Interviewer: Let's begin with the surface. What does the binder cover on this target?

Designer: One face made of helix, strand and a connecting loop. It is mostly polar, with amides, arginines and acids, plus a few greasy side chains. The target is an HTH arsR-type domain-containing protein from Chloroflexota, and the ArsR family is known for DNA-binding transcriptional regulators. The binder is a 77-residue minibinder that lays helix 1 and helix 3 on that face.

Interviewer: Here are the two starting sequences.
Target: MDEKLKVLAQRQAELCKVFSNEQRILITWAIDECNCTVSKIAEAIGSSLQNTSQHLNLMRDKGVLASRREGREIYYRIIEDEAVQNCQVVKSHPSLFTQKENYHD
Starting binder: QSELYERLNAEVNAVFERLENGGPPEESGRRFEEVYAAAFAEASPEQAESVRGHLETHLFVFDILLERVERAAAASQ

Modelled complex:
């Protein structure tokens, strides 16, 4: 087996672990609809700020999310990585924020 | 890697819970600083960037929780 294939398989295994959690799937869906802050994400997924921030930190550590600071706010987005973008959770999802027509990718 | 982050998360959650349960905000702030000072001291150079990212997110959450506690106290007057 090619060493490059082993690296790709390891990356896929890491992504599977990230998406093996209901809360992290919901976070992914919420973020995909908007460039969301921690507070908006917590509200959208029905979780505490504390629990939400733990998931966001893990997802950023694993290379699924990037963050951007604007003033006092921290915004999250799904990174433009091909492996991440090809995950079914990222490619296909129900809509969580259809009440707003402002949508960022 | 995981032991550092697990301990960091547990300690920070304890700070947040105490703040929300009426603990003195100055004590909570001091403890928050202590937790992160220890985390940075333990972090390898490879981990330091990740610990800084955790700090930015947790500091934001701390500020929100503090505002909520202060607003609730004002509303009871």
């Amino acid at each position: 087996m090619d060493e490059k294939l082993k690296v790709l398989a390891q990356r896929q295994a890491e992504l599977c672990k990230v998406f093996s959690n209901e809360q992290r799937i919901l976070i992914t869906w919420a973020i995909d609809e908007c460039n969301c802050t921690v507070s908006k994400i917590a509200e959208a997924i029905g979780s505490s700020l504390q629990n939400t921030s733990q998931h966001l930190n893990l997802m950023r550590d694993k290379g699924v999310l990037a963050s951007r600071r604007e003033g006092r706010e921290i915004y999250y987005r799904i990174i433009e990585d091909e492996a991440v973008q090809n995950c079914q959770v990222v490619k296909s999802h129900p809509s969580l924020f259809t009440q707003k027509e402002n949508y960022h990718d | 890697q995981s032991e550092l982050y697990e301990r960091l998360n547990a300690e920070v959650n304890a700070v947040f819970e105490r703040l929300e349960n009426g603990g003195p905000p100055e004590e909570s702030g001091r403890r928050f600083e202590e937790v992160y000072a220890a985390a940075f001291a333990e972090a390898s150079p490879e981990q330091a960037e990740s610990v800084r990212g955790h700090l930015e997110t947790h500091l934001f959450v701390f500020d929100i929780l503090l505002e909520r506690v202060e607003r609730a106290a004002a509303a009871s007057q």

Designer: The structures and the binding effects we discuss are all computed predictions; none of them has been measured in a laboratory. The starting design is the first baseline, and a change is carried forward only if it ranks higher than the baseline.

Interviewer: The first trial is H54L, in the middle of the binder's helix 3. What does the histidine do there?

Designer: The binder's H54 packs against the target's N57 and D61 and hydrogen-bonds to D61. With leucine, the modelled interaction gets much weaker, so the baseline stays. The model finds no reliable position for L54. The likely reason is that leucine cannot hydrogen-bond to the acid.

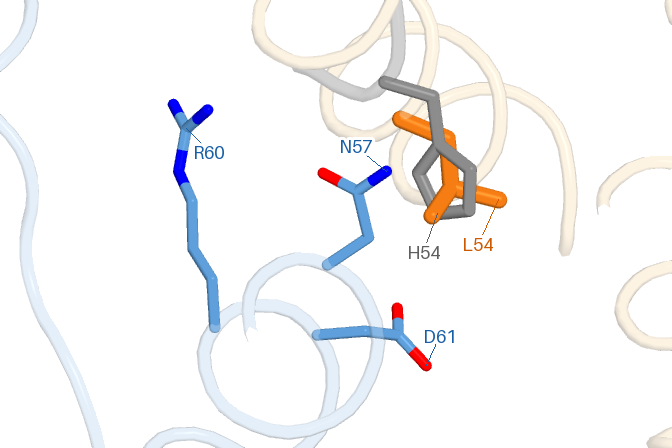
H54L, with the old side chain in gray, the new one in orange and the target's N57, R60 and D61 in blue. Throughout, dashed lines are the polar contacts of just the one model drawn; the text goes by what most predictions agree on, which may be fewer bonds.

Interviewer: The next trial, V61M, is further along helix 3. What does that valine touch, and how does methionine do?

Designer: The binder's V61 packs on the target's L49. The change is predicted to be strongly deleterious, and the baseline is kept. M61 has no dependable placement. Both side chains are nonpolar, so size is the likelier issue: methionine is longer and may not fit the space valine fills.

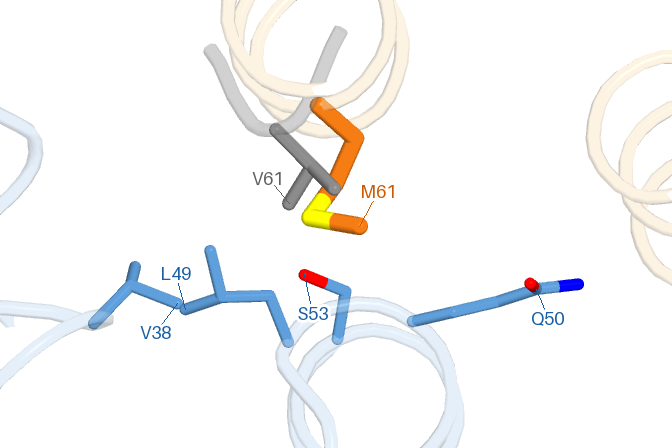
V61M beside the target's V38, L49, Q50 and S53.

Interviewer: Now P25A, in the short helix 2. Is the proline near the target?

Designer: No, it makes no steady contact with it. The change is predicted to be neutral, and the baseline stands. A25 doesn't reach the target either, which fits a position outside the interface.

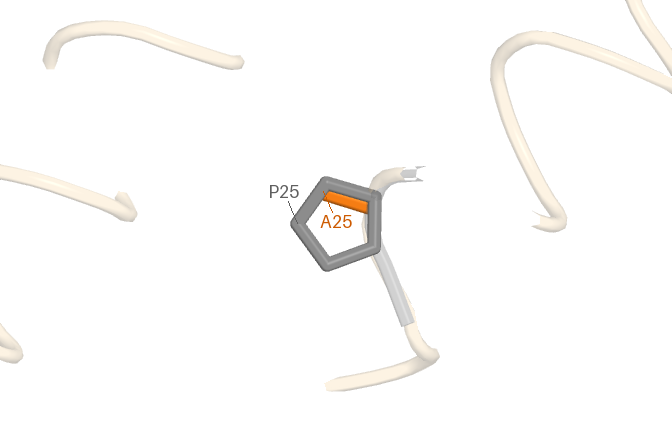
P25A, where no target residue is close enough to be drawn.

Interviewer: T57F returns to helix 3. What is the threonine doing?

Designer: A good deal. The binder's T57 packs on the target's S53 and N57, and hydrogen-bonds to N57, R60 and Y76. Phenylalanine is expected to hurt badly, so the baseline is unchanged. The new side chain has no trustworthy pose. My inference is that a bulky aromatic ring is too large for this spot.

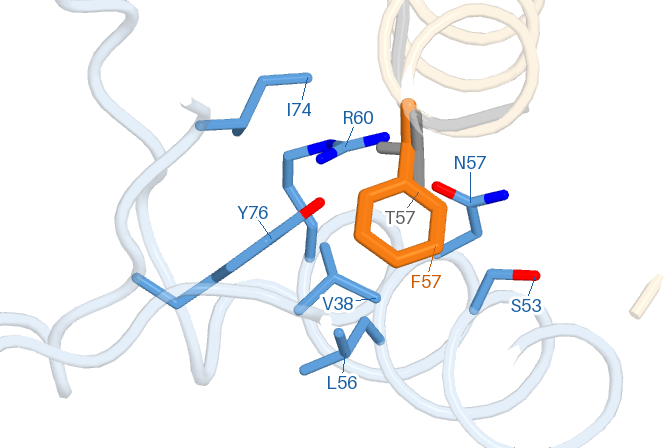
T57F laid onto the earlier design's pose, with the target's V38, S53, L56, N57, R60, I74 and Y76.

Interviewer: N13A moves to helix 1. What is at stake?

Designer: A hydrogen bond from the binder's N13 to the target's Q54. The variant ranks about level with the baseline, which is retained. A13 now packs on the target's Q50, while the binder's E20 loses its own hydrogen bond to Q50. Perhaps these polar contacts add little, since losing two of them costs almost nothing in the prediction.

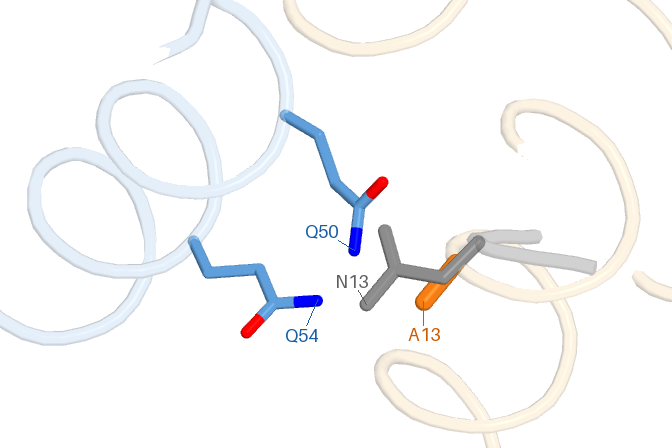
N13A with the target's Q50 and Q54.

Interviewer: The next trial, V61I, puts another side chain in place of the valine that packs on the target's L49. How does isoleucine, a close relative of valine, compare?

Designer: It is predicted to bind more weakly, though the drop is smaller than with methionine, and the baseline holds. I61 isn't placed with confidence. Like methionine, isoleucine is larger than valine, so limited room could explain both results.

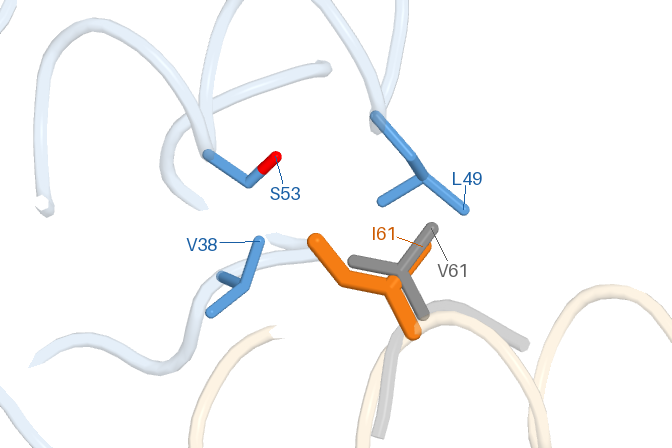
V61I with the target's V38, L49 and S53.

Interviewer: Then a pair, T57D with H58N. We know T57's packing and hydrogen bonds. What about H58?

Designer: The binder's H58 makes only slight contact with the target's S53 and N57. Together, the changes are expected to hurt, and the baseline remains. Neither D57 nor N58 has a clear position. An acid near the target's R60 might sound attractive, but the contacts don't explain the loss, and the trial can't say which change causes it.

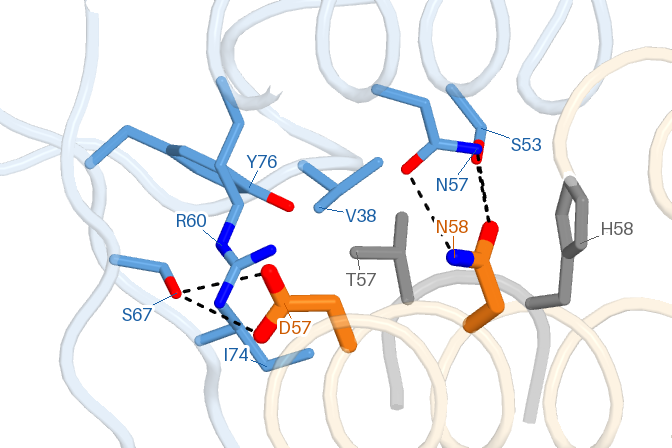
T57D and H58N near the target's V38, S53, N57, R60, S67, I74 and Y76.

Interviewer: Another pair, E20R and L65A, one on helix 1 and one on helix 3. Do they share a neighbor?

Designer: They do, the target's Q50: the binder's E20 hydrogen-bonds to it and L65 packs on it. This double change ranks far lower in the predictions, and the baseline is untouched. Neither new side chain settles into a reliable pose. Alanine offers less surface for packing and arginine reverses the charge, but their separate shares are unknown.

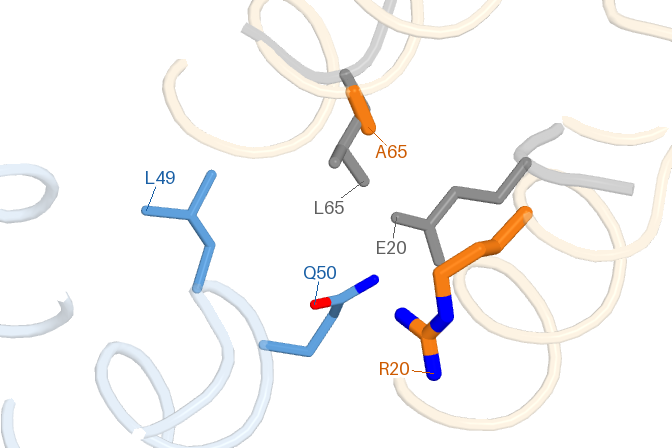
E20R and L65A around the target's L49 and Q50.

Interviewer: T57D comes back, now with F60I. What does the phenylalanine contact?

Designer: The binder's F60 packs on the target's V38, R72 and E73, while T57 has the contacts we've covered. The modelled interaction gets weaker, and the baseline stays put. D57 and I60 both lack a confident placement. Isoleucine has no aromatic ring and less surface to offer, which may contribute, but aspartate is again in the mix, so neither change can be blamed alone.

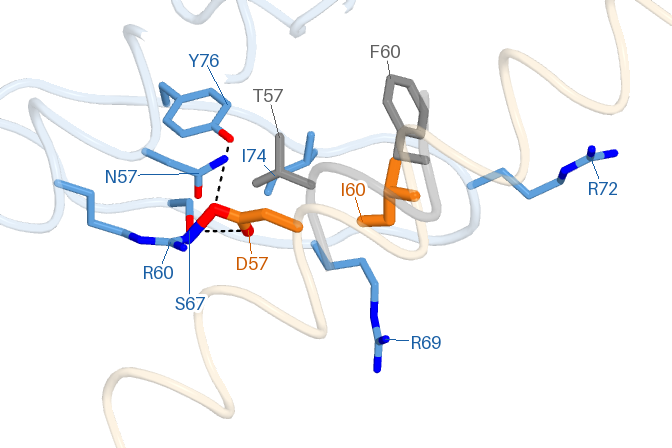
T57D and F60I with the target's N57, R60, S67, R69, R72, I74 and Y76.

Interviewer: I64L is another swap on helix 3. Where does I64 sit?

Designer: Against the target's L49. The change is predicted to be neutral, leaving the baseline in place. L64 packs on L49 just as the isoleucine does, which makes sense for two nonpolar side chains of the same size.

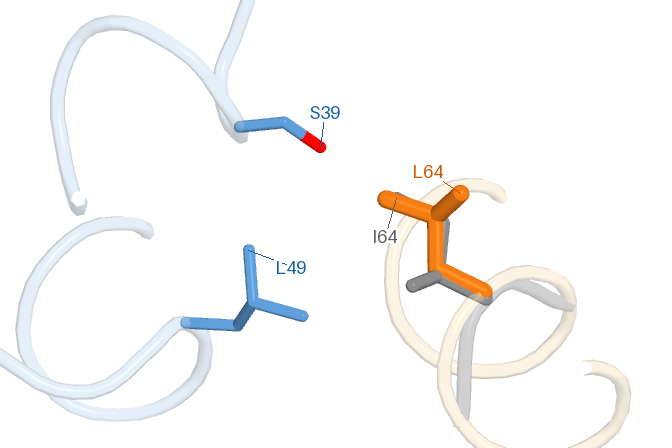
I64L with the target's S39 and L49.

Interviewer: And R68V, further along helix 3?

Designer: The binder's R68 only grazes the target's L49. Even so, valine ranks lower in the predictions, and the baseline survives. V68 has no clear pose. Valine is shorter and uncharged, so it may lose the little reach that arginine has.

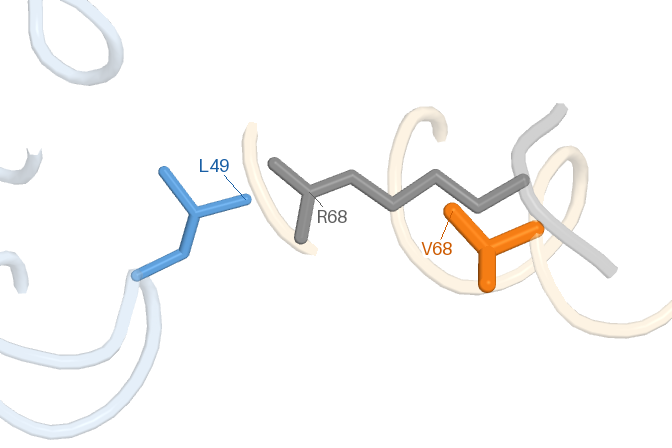
R68V with the target's L49.

Interviewer: T57L is the next trial. It gives up the same threonine hydrogen bonds to the target's N57, R60 and Y76. What do the predictions say?

Designer: This one is predicted to bind more tightly, and it becomes the new baseline. L57 packs on the target's V38, S53, L56, N57 and Y76. The wider nonpolar contact probably outweighs the lost hydrogen bonds. It also sharpens the phenylalanine result: a greasy side chain can work here, but size or shape seems to matter.

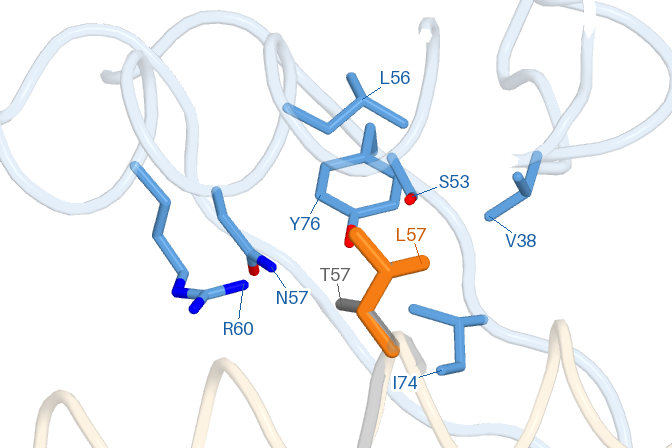
T57L among the target's V38, S53, L56, N57, R60, I74 and Y76.

Interviewer: On top of T57L comes a pair, S50N and L65I. What do the old residues do?

Designer: The binder's S50 hydrogen-bonds to the target's D61, and L65 packs on Q50. As a pair, the changes are expected to help, and both join the baseline. N50 packs on D61, I65 lightly touches L49 and Q50, and the binder's E56 now packs on the target's I74. Asparagine's larger polar side chain may cover D61 better, but the gain belongs to the pair, not to either change.

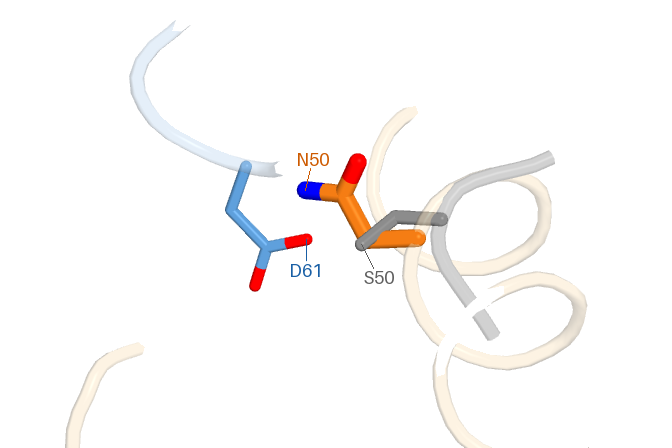
S50N, one change of the pair, with the target's D61.

Interviewer: N9L is on helix 1. What does N9 contact?

Designer: The target's Q54, which it packs against. Leucine is predicted to be deleterious, so the baseline doesn't move. L9 still packs on Q54, but a salt bridge elsewhere, between the binder's E56 and the target's R69, disappears. A nonpolar side chain may simply suit a polar glutamine less well than asparagine does.

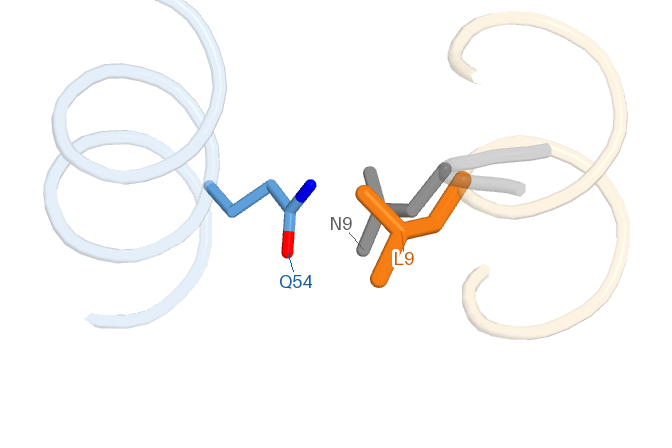
N9L with the target's Q54.

Interviewer: F60R now swaps an aromatic ring for a positive charge. What is around it in this baseline?

Designer: The binder's F60 packs on the target's V38, E73 and I74. With arginine, the modelled interaction gets much stronger, and F60R enters the baseline. R60 forms a salt bridge with E73, although it also sits near the like charge of the target's R72. The binder's V61 now packs on V38 as well. The pairing with E73 is the likeliest source of the gain, evidently enough to offset the nearness of R72.

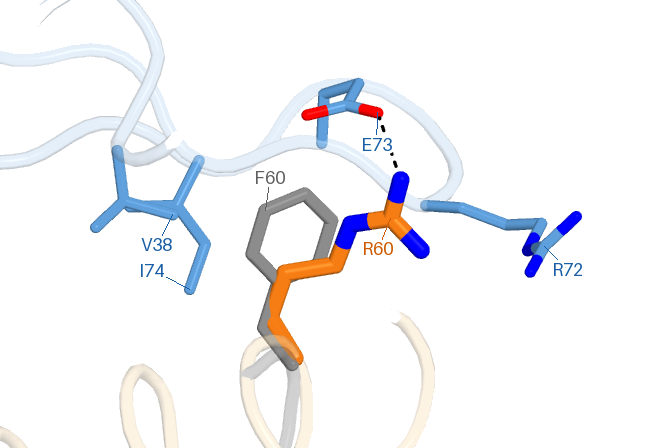
F60R with the target's V38, R72, E73 and I74.

Interviewer: And R52E, also on helix 3, which reverses a charge?

Designer: The binder's R52 has no steady contact with the target, and neither does E52. The predicted effect is neutral, and the baseline is kept. With no partner nearby, the charge seems to matter little.

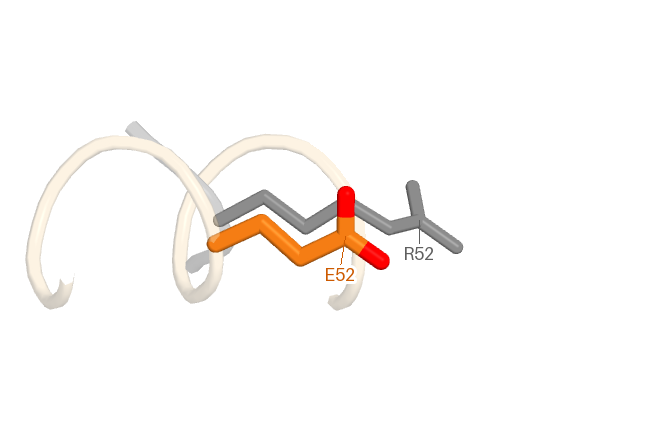
R52E, where no target residue is close enough to be drawn.

Interviewer: So which design comes out on top?

Designer: The one carrying T57L, S50N, L65I and F60R. It is predicted to bind far more tightly than the start, though whether it really binds is unknown.
Final binder: QSELYERLNAEVNAVFERLENGGPPEESGRRFEEVYAAAFAEASPEQAENVRGHLELHLRVFDIILERVERAAAASQ

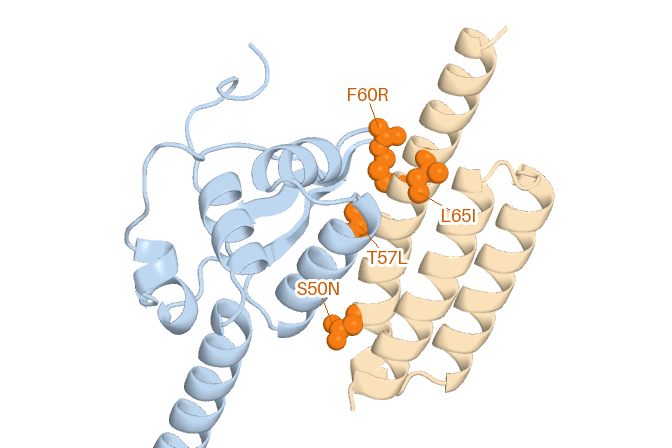
The whole final complex, with the target in pale blue, the binder in pale orange and the side chains that differ from the start as orange spheres.

Interviewer: What does this target want from a binder?

Designer: The predictions favor a helix 3 that matches each patch it crosses. Near the target's N57 and D61, keep the binder's H54, which can hydrogen-bond to the acid. At binder position 57, use a mid-sized nonpolar side chain: leucine beats threonine, while phenylalanine fares badly. Aspartate there appears only in losing pairs, so doubt remains. At position 60, arginine suits the target's E73 better than phenylalanine does.

Interviewer: And around the target's L49?

Designer: The predictions favor keeping the binder's V61 small, since both larger replacements lose. Position 64 accepts isoleucine or leucine, and R68 is better than valine. N50 and I65 are favored together, with their individual credit unresolved.

Interviewer: What about the rest, and what should be avoided?

Designer: On helix 1, the predictions favor N9 over leucine, and position 13 tolerates alanine. Be wary of combining E20R with L65A. Positions 25 and 52 lie off the interface, and the one change tried at each does little. Above all, the predictions argue against oversized side chains at positions 57 and 61, and against trading H54, a polar partner for the target's D61, for a greasy residue.